The binder covers a mostly helical surface of its target, a BadM/Rrf2 family transcriptional regulator from Myxococcota. The surface runs from the target's N-terminus across a stretch of aromatic and aliphatic side chains to a charged edge. The binder is a 67-residue minibinder that meets it chiefly with its first and third helices.

Target sequence: MRLSTKTRYGVRAIFDIAYHGQDQPGVAAQAKDIARREDIPLRYLEQIFQDLKRAGLVESKRGPRGGYSLKRSAEEITLGDVVRALQGPIEEMFVVEDTAQNSSARPRRARQSASAGAAEGSAPATELGSRAITSRTVTVALWRELATHVSQWFDSVSISDLVLRGEELGLPRAGAGQPMYYI

Starting binder sequence: SSDSSSLSYKEMEYLSLAIMEMMPEQGLSSEARKKILKILSKAKKEKKWTKEMGLEVAEIFLNAEDQ

The two are predicted to dock like this:
Amino acid sequence: MRLSTKTRYGVRAIFDIAYHGQDQPGVAAQAKDIARREDIPLRYLEQIFQDLKRAGLVESKRGPRGGYSLKRSAEEITLGDVVRALQGPIEEMFVVEDTAQNSSARPRRARQSASAGAAEGSAPATELGSRAITSRTVTVALWRELATHVSQWFDSVSISDLVLRGEELGLPRAGAGQPMYYI
Amino acid sequence: SSDSSSLSYKEMEYLSLAIMEMMPEQGLSSEARKKILKILSKAKKEKKWTKEMGLEVAEIFLNAEDQ
Repeated sequence: MRLSTKTRYGVRAIFDIAYHGQDQPGVAAQAKDIARREDIPLRYLEQIFQDLKRAGLVESKRGPRGGYSLKRSAEEITLGDVVRALQGPIEEMFVVEDTAQNSSARPRRARQSASAGAAEGSAPATELGSRAITSRTVTVALWRELATHVSQWFDSVSISDLVLRGEELGLPRAGAGQPMYYI
Repeated sequence: SSDSSSLSYKEMEYLSLAIMEMMPEQGLSSEARKKILKILSKAKKEKKWTKEMGLEVAEIFLNAEDQ
């Protein structure tokens, strides 16, 4: 029912790429450097990057200047994009515990309900009988309404917004001659 | 970038409820939780959800374990 640790680390990783990579065009950020700066276990970060690549948010580069870079600009990547890539549909953050646990265990499963559930589930409740009556139907409708507002909030915050905030706070950049320990 | 400060009172109440449901009792520090509650109270009093409020709450959630 909350932002997962995986999602928080993913946002921090994408922030880190944007914040430090902007000072060195054409240089990708290495996972080991991101893991050290953000205090994320390297093996876990590499798993996160696999999911972010699958979602089209980052790309990997080979060679001596290889690593990870953003596939879209920091202005085009939102918190909502990262949440959906790593945790699945935002609606599933507010469902009953059994469904939410299943969704977080299978991020790719969000595709399964695209035609069968979402198309009919989002339609007006013109059902005769049980769906309009049951407390579960009312509870699901409430959670979808909350999730709509959370999605709007998360989609209003770009990675570029976080970069600007880091600049306002005076966060040092890698390779600027500053120690990396001040975060 | 976007300006979403024009939420209706009802939409702001739903967003506040959703944020309250997302706050882990044991995953946030007492200080972080108090700061979120202050931001929500200010948004409710002013009837306005600003970009900066959204940024501040998002930052608290992103850094909760490091506080």

All structures and binding changes here are computed predictions, not experimental observations. Every substitution is in the binder, and each design is made from and compared with the parent sequence, meaning the best one so far.

## Design 1: G54F and E65Y

How do G54F and E65Y together affect binding to the target?

Prediction: Greatly reduced binding, so the parent sequence stays. Binder G54 makes a backbone hydrogen bond to target W153, while binder E65 hydrogen-bonds to target T5 and forms a salt bridge with target R8. The variant has no reliable modelled placement. Phenylalanine may crowd the close approach that glycine allows, and tyrosine gives up the negative charge.

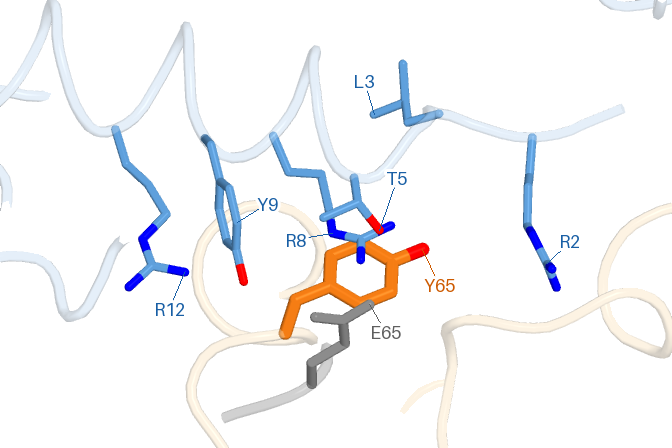
E65Y laid onto the parent's pose near target T5 and R8, with the old side chain gray, the new one orange and target residues blue. Each close-up shows one of several predicted models, with close polar atoms joined by dashes; only those that persist from model to model count as bonds in the text.

## Design 2: L17Q and K51R

Would L17Q with K51R compromise the binder's hold?

Prediction: Yes, probably, and neither is kept. Binder L17 rests against target L146, and binder K51 reaches target D161 through a salt bridge and the backbone of target S156 through a hydrogen bond. The new contacts are uncertain. Glutamine puts a polar group beside a leucine, while arginine keeps the charge but changes its shape; either could be responsible.

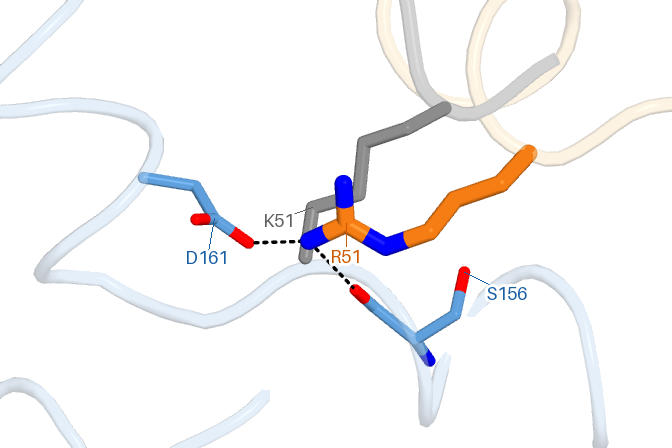
K51R with target S156 and D161.

## Design 3: Y14F and I19V

Suppose someone swaps in Y14F and I19V. Is that an upgrade?

Prediction: No, a steep downgrade, and both are dropped. In the first helix, binder Y14 lies across target L142, E145, L146 and H149, and binder I19 meets target W153. The substitutions remove only a hydroxyl and a methyl group, yet the model cannot place the variant with confidence. The fit here may depend on fine details.

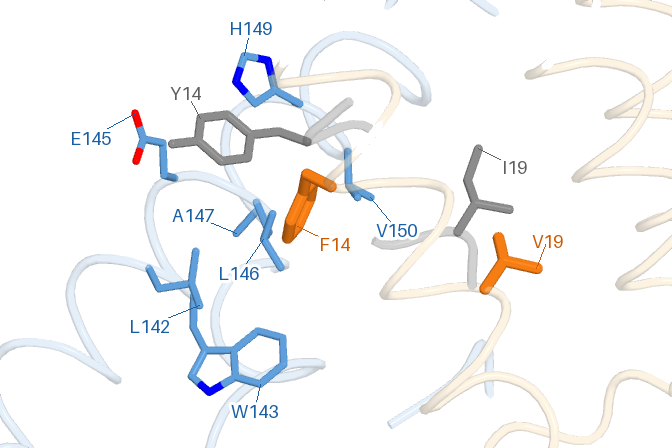
Y14F and I19V laid onto the parent's pose, near target L142, E145, L146 and H149.

## Design 4: M22K and P24E

Would M22K and P24E make the binder better?

Prediction: Probably not; it looks much worse, and the parent sequence stands. Binder M22 nestles among target L3, M93, F94, V150 and F154, whereas binder P24 only grazes target R2. No dependable pose emerges. Burying lysine's charge in that oily pocket is the likelier problem, though this pair cannot separate the two effects.

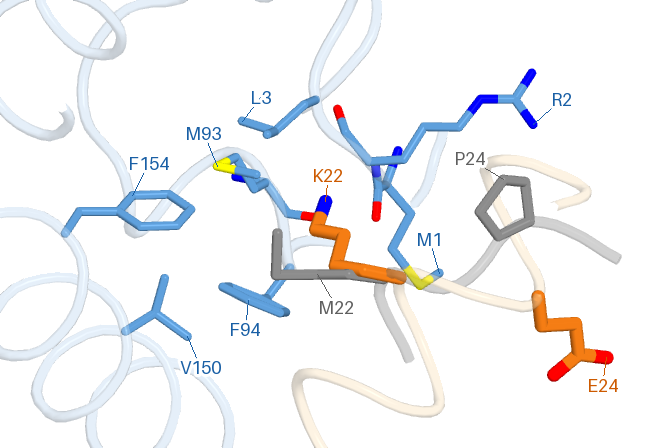
M22K and P24E laid onto the parent's pose, near target R2, L3, M93, F94, V150 and F154.

## Design 5: Y14F and V57F

Is my colleague right that Y14F with V57F binds more poorly than the parent sequence?

Prediction: Yes, far more poorly, so it is set aside. Binder V57, in the third helix, sits against target W153, where a phenylalanine ring may not fit. Binder Y14 again loses its hydroxyl near target E145 and H149, and the pose is again unresolved. Y14F is common to designs 3 and 5, which casts suspicion on it without isolating it.

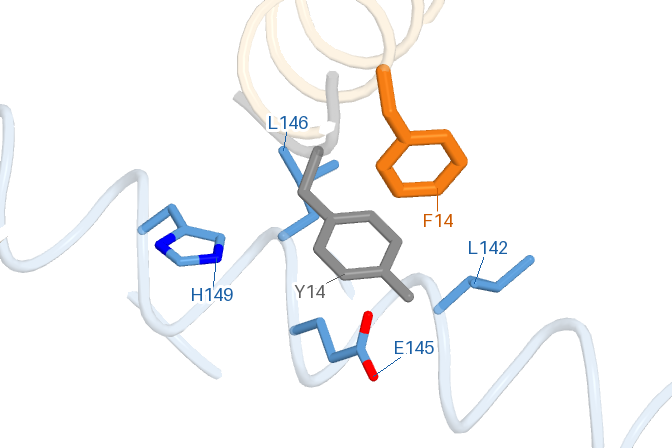
Y14F with target L142, E145, L146 and H149.

## Design 6: A58S

True or false: A58S would outperform the parent sequence in binding.

Prediction: False, it would underperform, and alanine stays. Binder A58 lightly brushes target L79 and W153 from the third helix. Serine's contacts cannot be assigned reliably, but this substitution comes alone, so the loss belongs to it. A hydroxyl may be unwelcome in these nonpolar surroundings, and serine also favors helices less than alanine does.

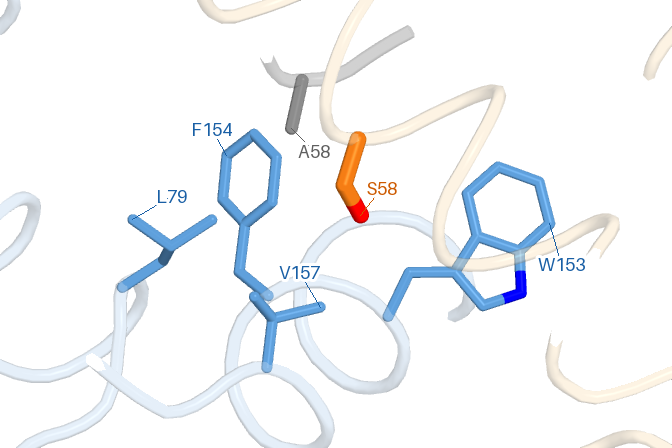
A58S with target L79, W153, F154 and V157.

## Design 7: E11S and E52S

What is the binding consequence of E11S with E52S?

Prediction: Reduced binding, leaving the parent sequence in place. Binder E11 leans on target H149, and binder E52 makes only glancing contact with target R165. The variant's position is uncertain. Serine may be too short to reach the histidine, and replacing both glutamates could also weaken the helices.

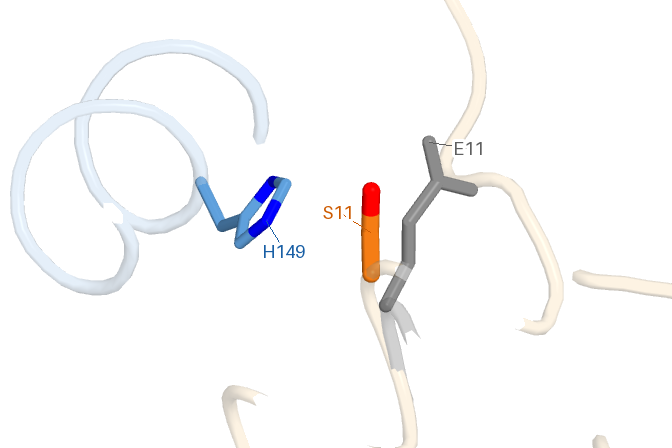
E11S with target H149.

## Design 8: E11L and D66E

Are E11L and D66E likely to loosen the binder's grip?

Prediction: Yes, severely, and neither goes forward. Binder D66, in the tail, has no persistent target contact, while binder E11 lies against target H149. That makes leucine the more obvious suspect, perhaps because the histidine prefers a polar neighbor, but there is no trustworthy pose to support the idea.

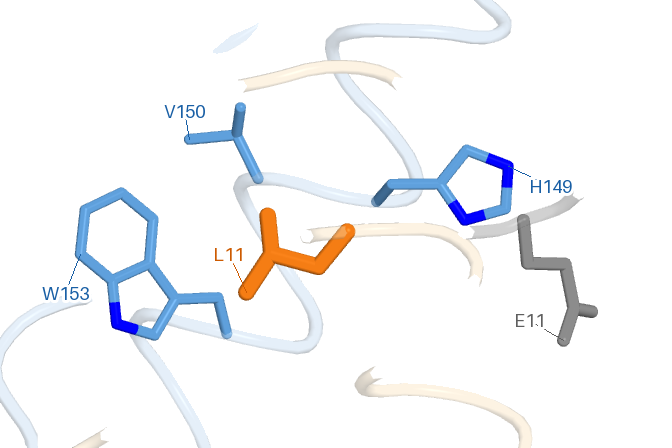
E11L laid onto the parent's pose, near target H149, V150 and W153.

## Design 9: E11D and F61I

If E11D and F61I are swapped in, does binding get an upgrade?

Prediction: No, a downgrade, so the parent sequence remains. Aspartate keeps binder E11's charge but has less reach toward target H149. Isoleucine removes the ring that binder F61 sets against target L3 and W153. The model settles on no clear arrangement, and either loss could matter.

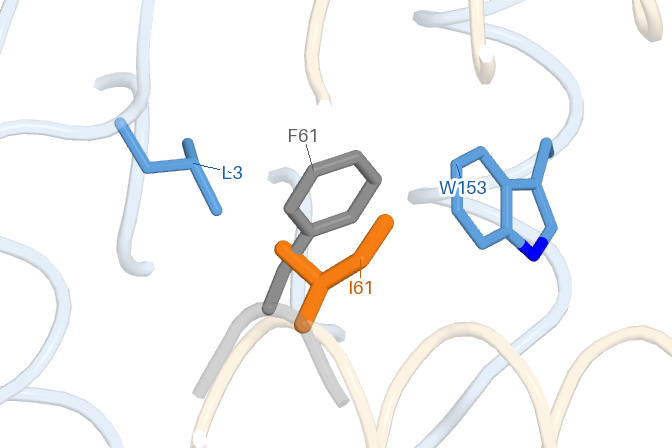
F61I with target L3 and W153.

## Design 10: E52R and E59S

Do E52R and E59S make a better binder?

Prediction: Probably yes, by a wide margin, and this becomes the parent sequence. Binder E52 only skims target R165, but R52 forms a salt bridge with target E168, despite lying near the like charge of R165. Binder S59 replaces glutamate's salt bridge to R165 with a hydrogen bond.

Elsewhere, binder M22 gains target W153 and binder L55 gains target L162 and R165, while binder F61 loses target L3 and binder E65 loses its bridge to target R8. The new charge pair plausibly helps, though neither substitution is tested alone.

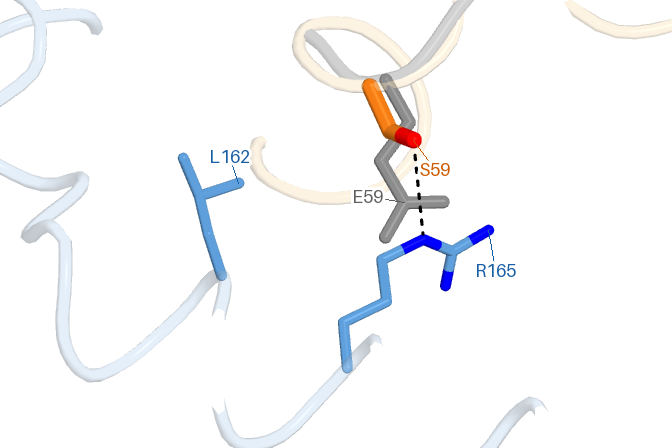
E59S with target L162 and R165.

## Design 11: W49F and E65M

A colleague thinks W49F with E65M binds more poorly than the parent sequence. Is that so?

Prediction: Yes, much more poorly, and both are discarded. In the parent, these binder loop residues make only faint contacts, W49 with target W153 and E65 with target R8. The variant cannot be placed reliably, and such marginal contacts do not explain so large a loss.

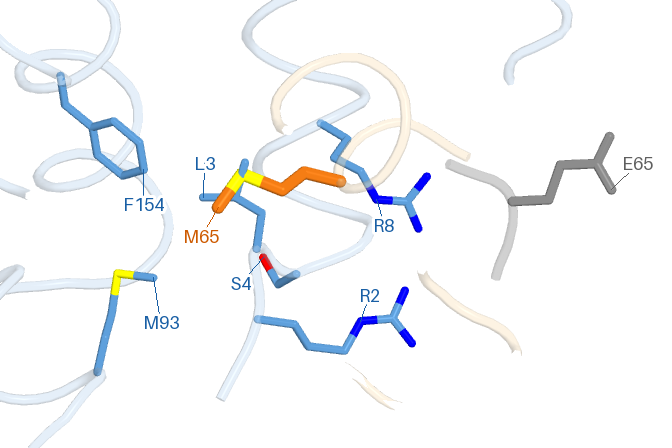
E65M laid onto the parent's pose, near target R2, L3, S4 and R8.

## Design 12: A18G and S59E

True or false: A18G with S59E would beat the parent sequence at binding.

Prediction: True, and it becomes the new parent. Binder A18 presses against target F94 and L146, whereas G18 only skims them and target V150. Restoring binder E59 restores the salt bridge with target R165, so serine is evidently not needed there.

Binder M22 leaves target W153 but gains contact and a backbone hydrogen bond with target L3, and binder K51 regains its hydrogen bond to the backbone of target S156. Charge pairing or a slight resettling of the helices could explain the gain.

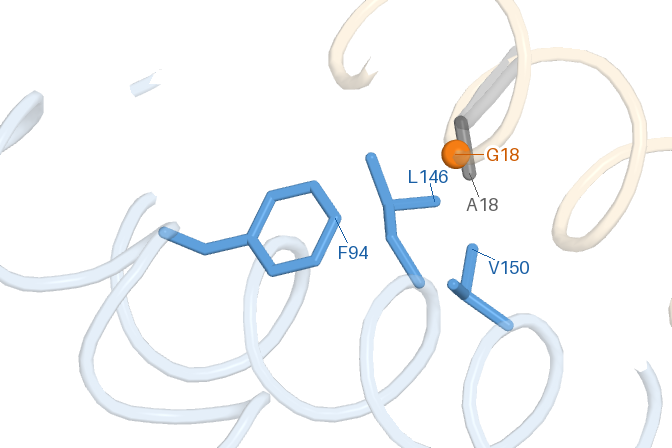
A18G with target F94, L146 and V150.

## Design 13: S16M and L55I

What do S16M and L55I do to binding?

Prediction: Enhanced binding, and both are carried forward. Binder position 16 has no lasting target contact as either residue. Binder L55 lies against target D161 and R165; I55 keeps those and adds target V157, so its branched shape may fit better.

The first helix also changes partners. Binder L15 reaches target V150, binder E25 hydrogen-bonds to the backbone of target M1, and binder Q26 meets target R2. Binder M22 loses target M93, V150 and the hydrogen bond to L3. Either substitution could drive these changes.

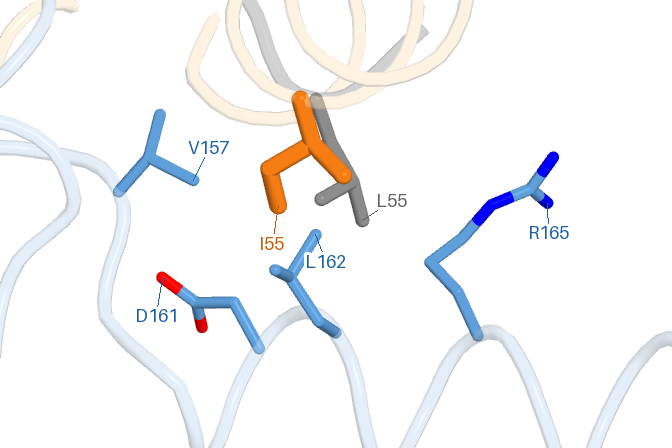
L55I with target V157, D161, L162 and R165.

## Design 14: S2D and G18A

Would S2D with G18A weaken the hold on the target?

Prediction: Unlikely; the hold probably stays about the same, and the parent sequence is retained. Binder position 2 has no steady partner before or after. Binder A18 meets target L146 more firmly than glycine does, but binder L15, M22 and E25 lose target V150, F154 and R2, respectively. These effects may cancel, suggesting that either small residue serves at position 18.

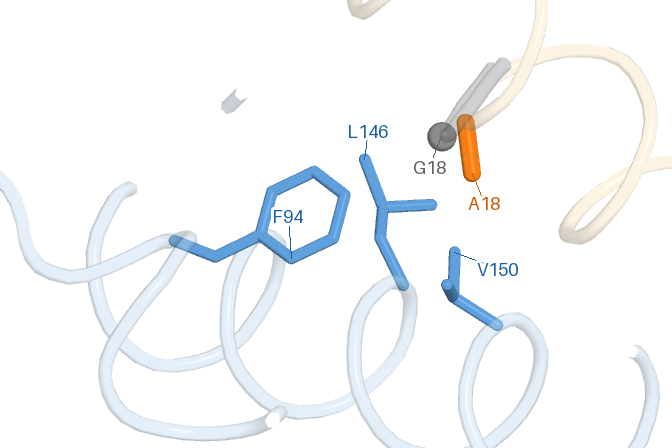
G18A with target F94, L146 and V150.

## Design 15: E25Q and I55L

Suppose E25Q and I55L go in. Would that be an upgrade?

Prediction: No, a major downgrade, and neither is adopted. Binder E25 hydrogen-bonds to the backbone of target M1 and lies against target R2, while binder I55 touches target V157, D161 and R165. The variant's pose is unclear. Since earlier parents tolerate leucine at 55, losing the negative charge near the target's N-terminus may matter more, though both could contribute.

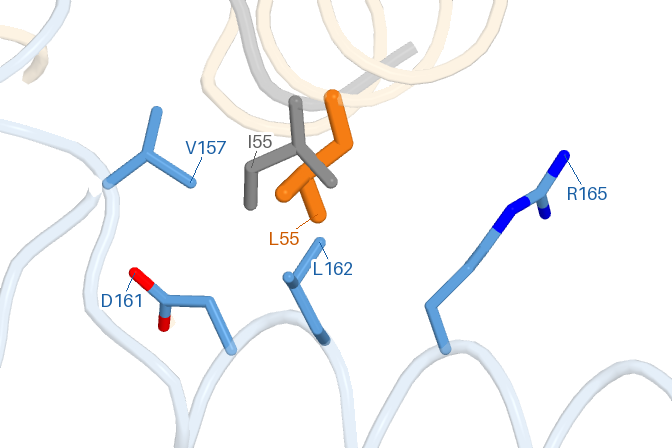
I55L with target V157, D161, L162 and R165.

## Design 16: P24E

Would P24E alone improve the binder?

Prediction: Probably, yes, and it is kept. Neither residue at binder position 24 makes steady target contact, so the effect seems indirect; removing proline may relax the first helix. Binder M22 regains target V150 and binder D66 meets target T5, while binder E25 loses its hydrogen bond to target M1 and binder A58 loses target V157. The result also points to M22K as the trouble in design 4, although that parent differs.

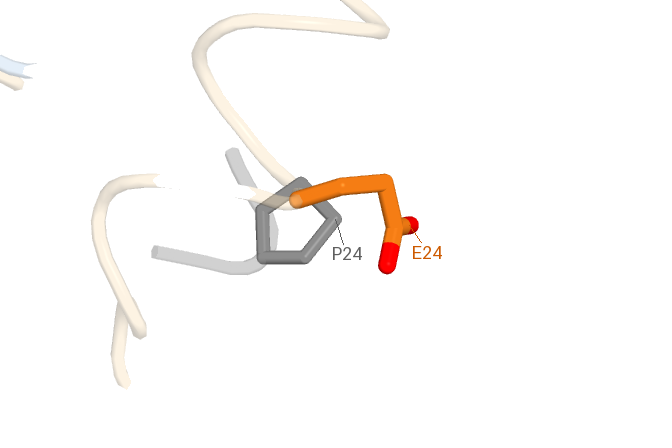
P24E, with no target residue close enough to be drawn.

## What the target wants

Design 16 is the best overall. It carries S16M, A18G, P24E, E52R and L55I, has a confidently modelled interface, and is predicted to bind far better than the start.

Final binder sequence: SSDSSSLSYKEMEYLMLGIMEMMEEQGLSSEARKKILKILSKAKKEKKWTKRMGIEVAEIFLNAEDQ

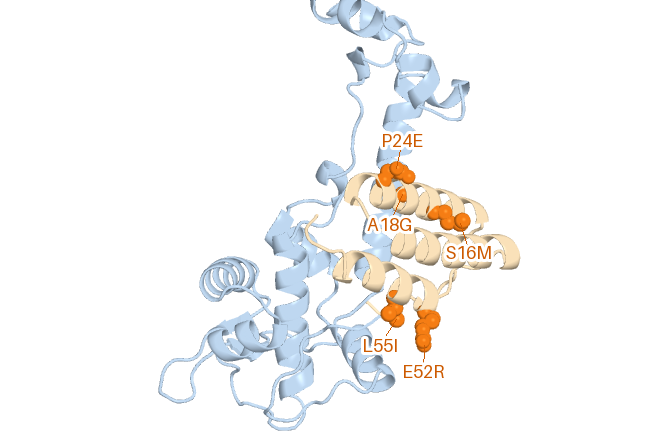
The final complex, with the target pale blue, the binder pale orange and side chains that differ from the start as orange spheres.

The predictions favor a nonpolar center around target W153, supplied by binder L15, I19, M22, V57, A58 and F61, with glycine at 54 making a backbone hydrogen bond. Binder Y14 and L17 cover the neighboring stretch from target L142 to H149, beside E11 and a small residue at 18. Binder I55 meets target V157, and binder L62 reaches target R8, V11 and L79.

At the edges they favor complementary charges: binder K51 with target D161, R52 with target E168, E59 with target R165, and D66 with target R8. Glutamate is favored at binder position 25, by the target's N-terminus, and over proline at 24.

The predictions argue against serine at binder position 58. Less certainly, because the substitutions come in pairs, they discourage a charge at 22, bulky rings at 54 or 57, removing Y14's hydroxyl, and replacing the glutamates at 11, 25 or 65.